A methionine just short of the C-terminus stood out in this site, a largely helical surface where leucines, isoleucine and phenylalanine mixed with basic side chains. The target was a DUF1931 domain-containing protein from Leifsonia, possibly a single domain of it, and the starting design was a 69-residue minibinder.

Target: MHLIGIAAFERFFSAAGLEIDKNDLRRFDDFISDKVADLVETAVGNAQASGRDVVEPQDLPITAGLRESIHAFGRVGETVSLDAILEQLGRRSTPALPLSDEATAELPQIAGGIGVALARSFRVLDESLKTPQPTHWDKATRIFGMLL

Starting binder: SRLSPSARRSLRRFRKALERLYDEDPGLLSEEEAVALGYDFYFPDEGERERAEIEREIKEAFREIERRR

Predicted starting complex, target first:
Amino acid sequence: MHLIGIAAFERFFSAAGLEIDKNDLRRFDDFISDKVADLVETAVGNAQASGRDVVEPQDLPITAGLRESIHAFGRVGETVSLDAILEQLGRRSTPALPLSDEATAELPQIAGGIGVALARSFRVLDESLKTPQPTHWDKATRIFGMLL
Amino acid sequence: SRLSPSARRSLRRFRKALERLYDEDPGLLSEEEAVALGYDFYFPDEGERERAEIEREIKEAFREIERRR
Repeated sequence: MHLIGIAAFERFFSAAGLEIDKNDLRRFDDFISDKVADLVETAVGNAQASGRDVVEPQDLPITAGLRESIHAFGRVGETVSLDAILEQLGRRSTPALPLSDEATAELPQIAGGIGVALARSFRVLDESLKTPQPTHWDKATRIFGMLL
Repeated sequence: SRLSPSARRSLRRFRKALERLYDEDPGLLSEEEAVALGYDFYFPDEGERERAEIEREIKEAFREIERRR
């Protein structure tokens, strides 16, 4: 199950001025799913440090840049599948604490924001880039694996 | 420094991220790329008038990391 459809994926990148290969949908899904899992793991730690046994929205570590990307995602008009996000979380590891309904409901916007940030990074790193190649994906994902 | 408290906190977070990136791959990110990405992702709320100062601080952080290696 993909986080978004192929047409939405192409429109997502077209908004960033990029042409995209349908085979890159897997790279996109894998990166976003990995980052969401990392963010949830950190949120579990935040909840535990506060003596709580449920992850709440305030536990989610959203940086200023990610928050701006979430706002930009809201303007794109696409949806990310919550069911796909939860399936991918379950495949990677079951969170040590459950997420509240409110925290769970935020995951599609967070995933979409991560996607916007990734797509925008290609042109920030190379203004002339039209079609990301495997090397561009490797660089962007390694950079955002550490920055996000 | 002339940076606001929030910009100073963002700079500290970004510096830590740069250190991790540099430790993994010293050649992955150029100074110019660090400025572009840092400004967009860690300082999105800062005004255009503060841009030059933020860029100077990012450059200094990047150069300091290089000197320590």

Nothing was measured in the lab: every structure and every effect came from computational prediction. The starting design, which served as the first working design, could not be placed on the target with confidence.

## Variant 1: positions 45 and 66

Carrying p.Asp45Leu/p.Glu66Lys, the binder was about unchanged in predicted binding relative to the working design. Neither Leu45, in a binder loop, nor Lys66, in helix 3, made steady contact with the target, and the pair was dropped.

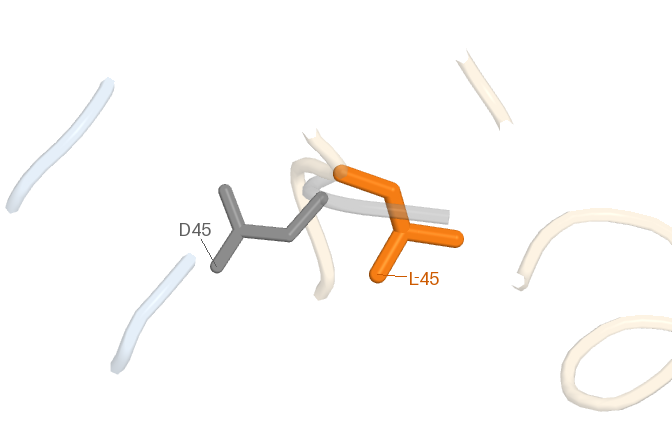
The p.Asp45Leu substitution, with no target residue near enough to draw; close-ups show old side chains in gray, new ones in orange and target residues in blue. Here and below, any dashes link polar atoms that lie close in one sampled model; the description keeps to bonds found in a majority of the models.

## Variant 2: position 29

The p.Leu29Ile variant was predicted to be beneficial and became the working design. The substitution put a β-branched side chain in the loop before binder helix 2. Ile29 had no consistent target contact in this model, so contacts did not explain the gain.

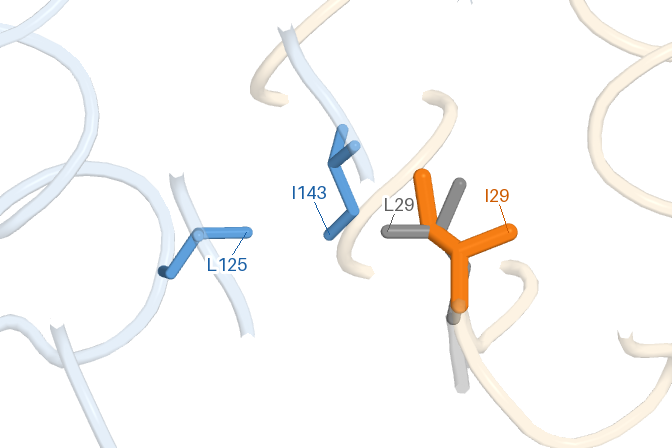
p.Leu29Ile with target Leu125 and Ile143.

## Variant 3: positions 37 and 42

For p.Leu37Arg/p.Tyr42Leu, much weaker binding was computed. In binder helix 2, Leu37 had rested against target Val124, Phe144 and Leu147, while Tyr42 had packed against Leu147 and hydrogen-bonded to its backbone. The variant had no reliable placement and was discarded. A charge facing hydrophobic residues and the loss of the tyrosine hydroxyl were both plausible causes.

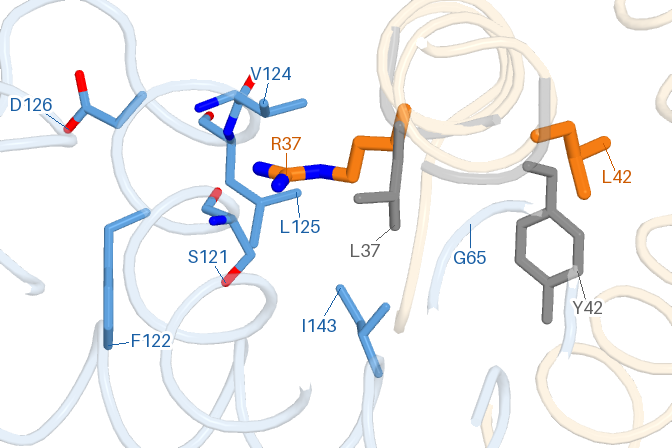
p.Leu37Arg/p.Tyr42Leu overlaid on the earlier design's pose, with target residues including Val124, Leu125 and Ile143.

## Variant 4: positions 40 and 41

In the p.Asp40His/p.Phe41Leu variant, the modelled interaction was greatly strengthened. In binder helix 2, Asp40 had only grazed target Val124. His40 hydrogen-bonded to the backbone of Ala117 and lay against Ala117, Arg120, Ser121 and Val124, its ring offering both a donor and a packing surface.

Phe41 had contacted target Ala117 and Phe144. Leu41 contacted Phe144 and Leu147, kept the main-chain hydrogen bond with Gly65 and added one from its backbone to Thr63. Binder Leu37 also reached Ile143, while Tyr42 stopped packing against Leu147. Both substitutions entered the working design, their separate contributions unknown.

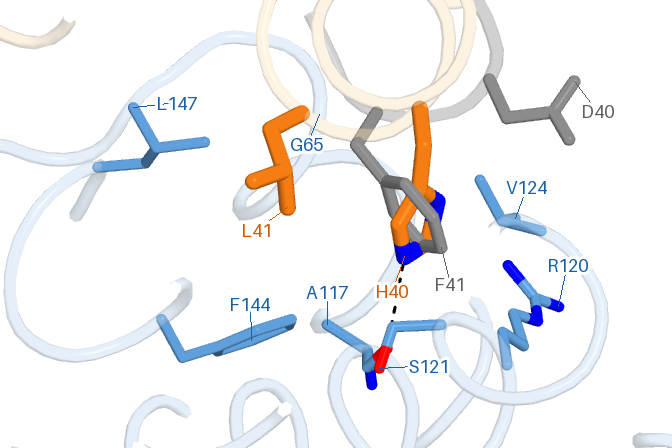
p.Asp40His/p.Phe41Leu with target residues including Gly65, Ala117, Val124, Phe144 and Leu147.

## Variant 5: position 41

The p.Leu41Arg change seemed, by prediction, to hurt badly. Leu41 had sat against target Phe144 and Leu147 with its backbone bonded to Thr63 and Gly65, whereas the arginine variant could not be confidently positioned. This hydrophobic spot had accommodated phenylalanine and leucine but probably could not compensate for burying a charge. Leucine stayed.

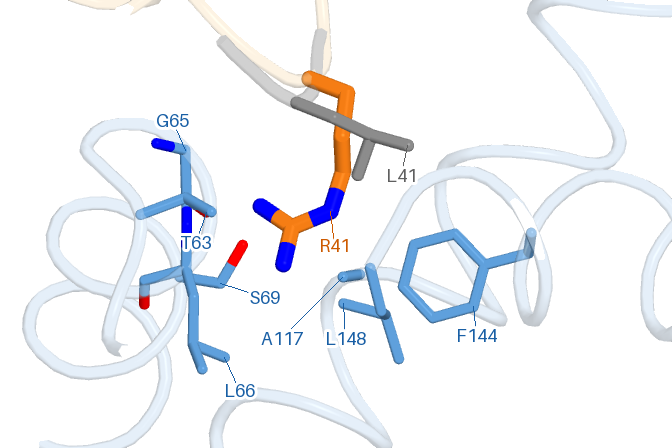
p.Leu41Arg with target residues including Thr63, Gly65, Leu66 and Phe144.

## Variant 6: positions 17 and 46

With p.Ala17Gly/p.Glu46Ile, the binder improved on the working design in predicted binding. Ala17, in helix 1, had packed against target Leu147, while Gly17 only brushed Met146 and Leu147. Loop position 46 lacked steady contacts before and after, and binder Leu28 gained packing against target Lys139. Removing the methyl group may have let the binder settle better, though Ile46 could also have contributed. Both were carried forward.

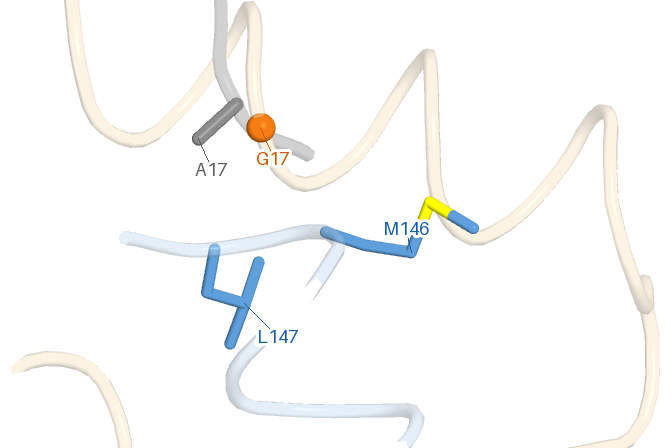
p.Ala17Gly with target Met146 and Leu147.

## Variant 7: position 17

The computed verdict on p.Gly17Val was strongly detrimental. Val17 packed against target Leu147, which glycine had hardly reached, but other contacts gave way: binder Leu21 lost Leu147, Leu28 lost its backbone hydrogen bond to Lys139, and Ile29 lost a contact it had by then made with Ile143. A branched side chain probably wedged the surfaces apart where glycine or alanine could fit. Glycine was retained.

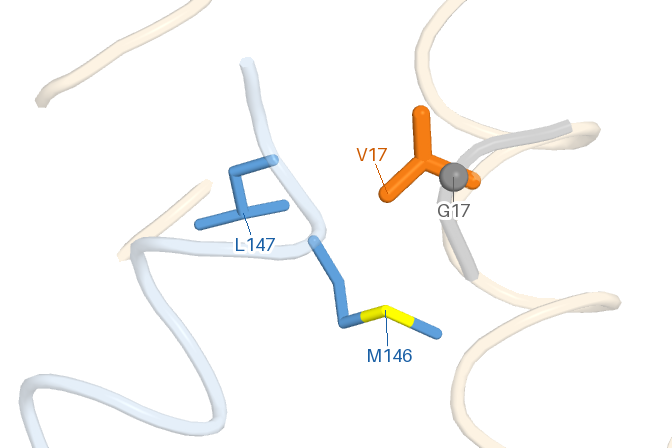
p.Gly17Val with target Met146 and Leu147.

## Variant 8: positions 42 and 48

Far weaker binding was computed for p.Tyr42Met/p.Glu48Pro, which was rejected. Binder Tyr42 had leaned on target Thr63 and hydrogen-bonded to the Leu147 backbone. Met42, lacking the ring and hydroxyl, only skimmed Thr63, Ala64, Gly65 and Leu147. Binder Leu41 lost its bond with Gly65, and Asp45 came close to the like-charged target Glu68. Position 48, in helix 3, had no steady contact as either residue, making the tyrosine's loss the likelier cause.

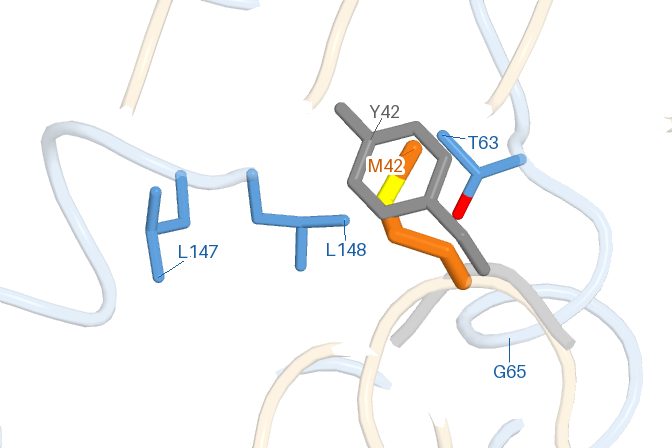
p.Tyr42Met with target Thr63, Gly65, Leu147 and Leu148.

## Variant 9: positions 45 and 48

In the p.Asp45Leu/p.Glu48Pro variant, the predicted interaction was essentially preserved. Binder Asp45 had made no steady contact, Leu45 just reached target Glu68, and Pro48 stayed off the interface. Removing acidic side chains here brought no evident advantage, so the working design stood.

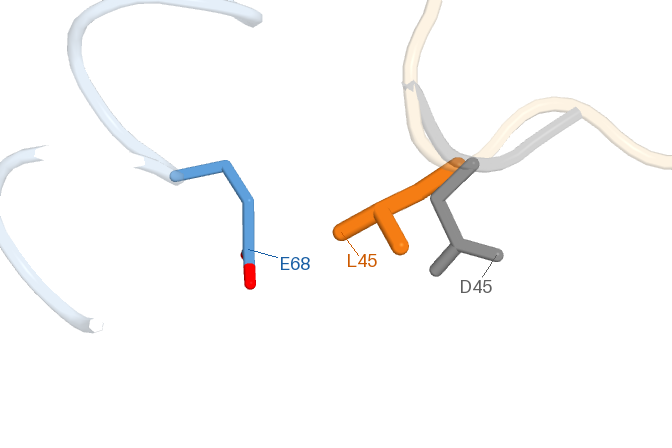
p.Asp45Leu with target Glu68.

## Variant 10: positions 38 and 48

The p.Gly38Ala/p.Glu48Pro change seemed to do little to modelled binding and was not kept. Neither position, in binder helices 2 and 3, engaged the target before or after. Nearby, binder Leu37 traded target Ile143 for Val124 and His40 gained a hydrogen bond to Ser121, while Leu41 lost Leu147 and Leu28 lost its bond to Lys139. These shifts apparently balanced out.

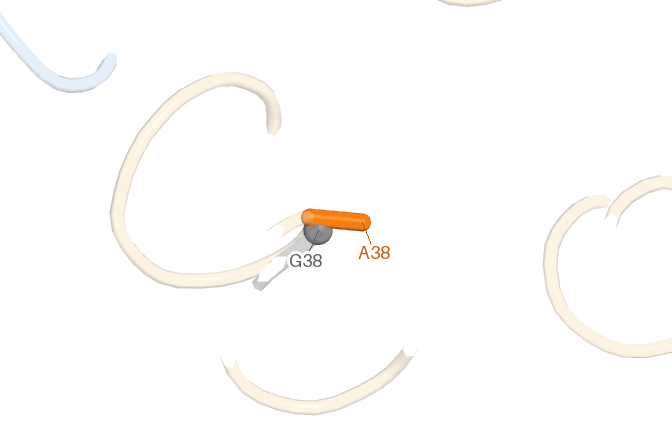
p.Gly38Ala, with no target residue close enough to show.

## Variant 11: positions 14 and 48

Carrying p.Phe14Leu/p.Glu48Pro, the binder was impaired in predicted binding, and the variant was set aside. Phe14, in helix 1, had packed against target Leu147, which the smaller leucine scarcely reached. Binder Leu28 again lost its bond to Lys139, while Leu37 gained Val124 and His40 bonded to Ser121. Those shifts and the non-contacting Pro48 had also appeared in the neutral variant 10, pointing to the missing aromatic ring.

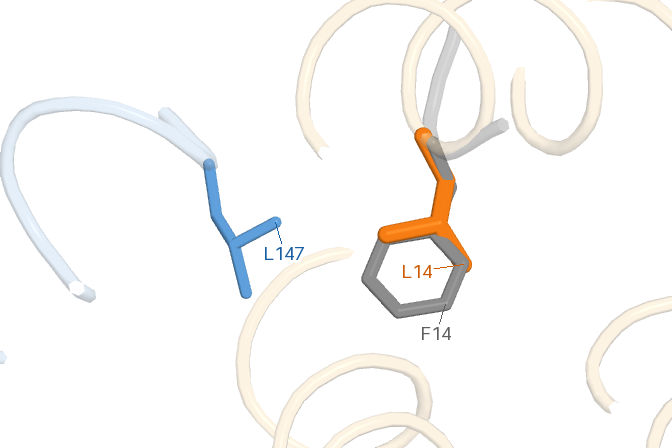
p.Phe14Leu with target Leu147.

## Variant 12: positions 45 and 50

The p.Asp45Leu/p.Glu50Asn variant was predicted to be inconsequential. Binder Leu45 again made only glancing contact with target Glu68, and position 50, in helix 3, had no steady contact as glutamate or asparagine. Neither substitution was adopted.

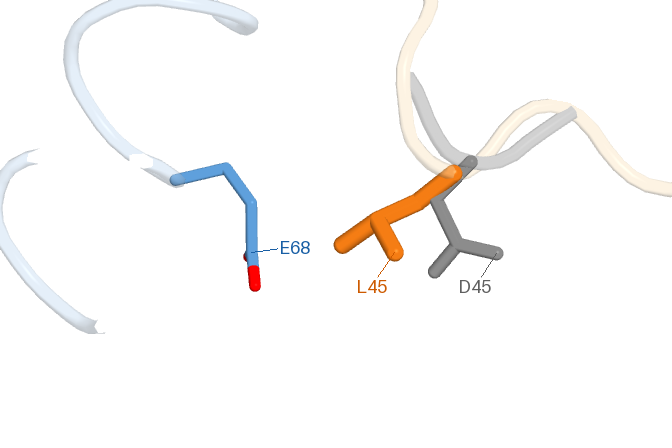
p.Asp45Leu with target Glu68.

## Variant 13: positions 28 and 48

Computation gave much weaker binding for p.Leu28Phe/p.Glu48Pro, which was discarded. Binder Leu28, in the loop before helix 2, had nestled against target Lys139, Arg142 and Ile143, with its backbone bonded to Lys139. Phe28 kept only Arg142 and Ile143, and Pro48 remained uninvolved. Helix 1 contacts also changed: binder Arg20 lost its hydrogen bond to the Met146 backbone, Leu21 exchanged Ile143 for Arg142, and Phe14 exchanged Leu147 for Met146. A new bond from binder Arg13 to the Leu147 backbone evidently did not compensate.

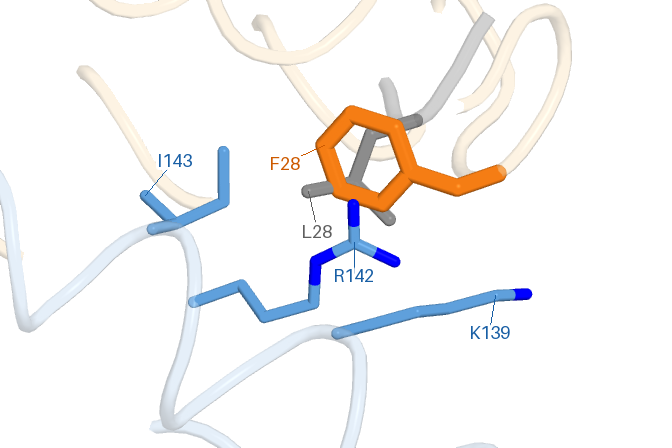
p.Leu28Phe with target Lys139, Arg142 and Ile143.

## Variant 14: positions 28 and 45

In the p.Leu28Phe/p.Asp45Leu variant, the modelled interaction was severely weakened. The binder shifted on the target, and of Leu28's former partners Phe28 retained only Arg142. Binder Leu45 now packed against target Glu68, and Ile29 and Glu33 against Lys139, but Arg20 lost its bond to Met146 and Leu21 lost Ile143 and Leu147. The working design stayed as it was.

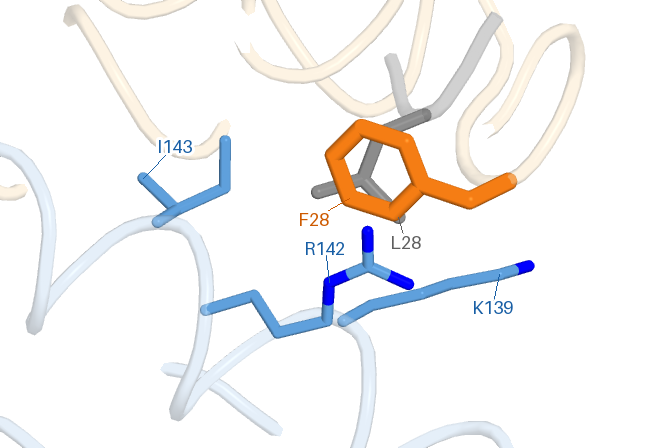
p.Leu28Phe with target Lys139, Arg142 and Ile143.

## Variant 15: positions 28 and 42

The p.Leu28Phe/p.Tyr42Met change seemed to hurt predicted binding greatly and was dropped. Binder Phe28 contacted target Arg142 and Ile143 but not Lys139. Met42 packed against Leu147 and formed a main-chain bond with Gly65, but lacked the tyrosine's Thr63 contact and its hydrogen bond to Leu147. Binder Arg20 and Leu21 lost the same contacts as in variant 14. Either substitution could have been responsible.

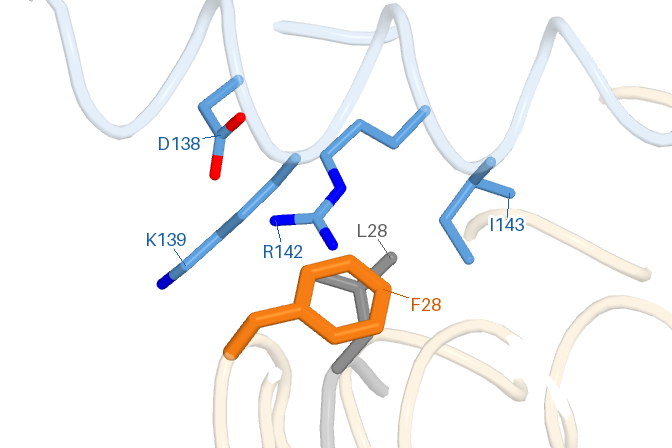
p.Leu28Phe with target Asp138, Lys139, Arg142 and Ile143.

## Variant 16: position 28

On its own, p.Leu28Phe was predicted to be strongly detrimental and was not kept. Phe28 packed against the same target residues as leucine, but without the backbone bond to Lys139. Since variant 10 had tolerated losing that bond, the likelier problem was the bulky ring displacing helix 1. In every Phe28 variant, binder Arg20 lost its bond to Met146, Leu21 lost Ile143, and Phe14 came against Met146.

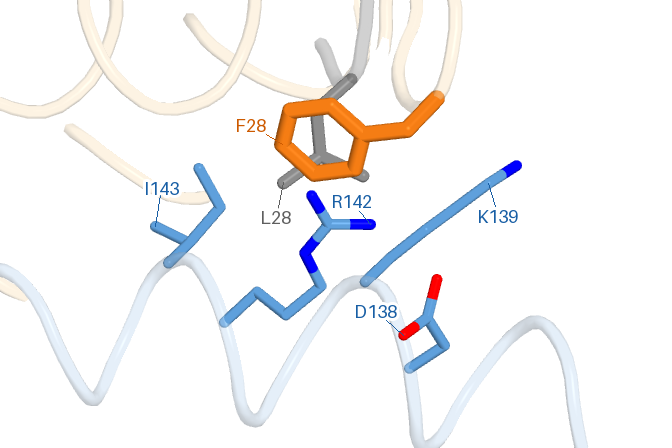
p.Leu28Phe with target Asp138, Lys139, Arg142 and Ile143.

## Overall design and target preferences

The best design was variant 6, carrying p.Ala17Gly/p.Leu29Ile/p.Asp40His/p.Phe41Leu/p.Glu46Ile relative to the start. Its predicted binding was far better than the starting design's, and its interface was modelled with confidence.

Final binder: SRLSPSARRSLRRFRKGLERLYDEDPGLISEEEAVALGYHLYFPDIGERERAEIEREIKEAFREIERRR

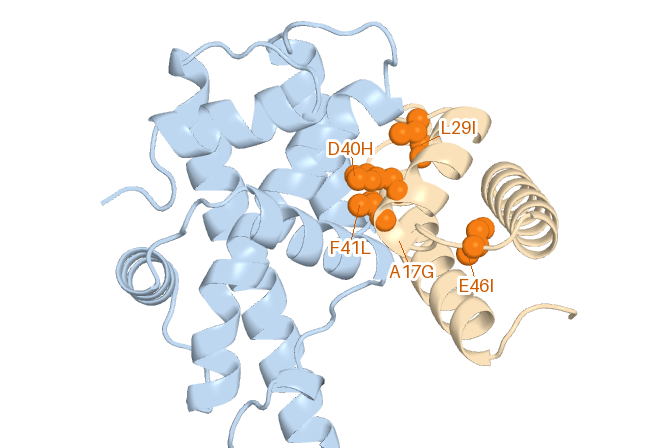
The final complex, with the target in pale blue, the binder in pale orange and side chains that differ from the start as orange spheres.

The predictions favored hydrophobic cover for the target's C-terminal stretch, from Ile143 to Leu148, supplied by binder Phe14, Leu21, Leu28, Ile29, Leu37 and Leu41. Fit mattered more than bulk: the preferred residues were an aromatic at 14, a very small residue at 17 and leucine at 28.

Binder side chains able to donate hydrogen bonds to the target backbone framed this core: Arg20 to Met146, His40 to Ala117 and Tyr42 to Leu147. Leu41's own backbone bonded to target Thr63 and Gly65. Binder Asp25 and Glu33 formed salt bridges with target Arg142 and Lys139, although neither was varied.

The substitutions tried at binder positions 38, 45, 48, 50 and 66 appeared to matter little. The predictions argued most clearly against arginine at 41, valine at 17 and phenylalanine at 28. Less certainly, since these came only in pairs, they disfavored arginine at 37, leucine at 14 and replacing Tyr42.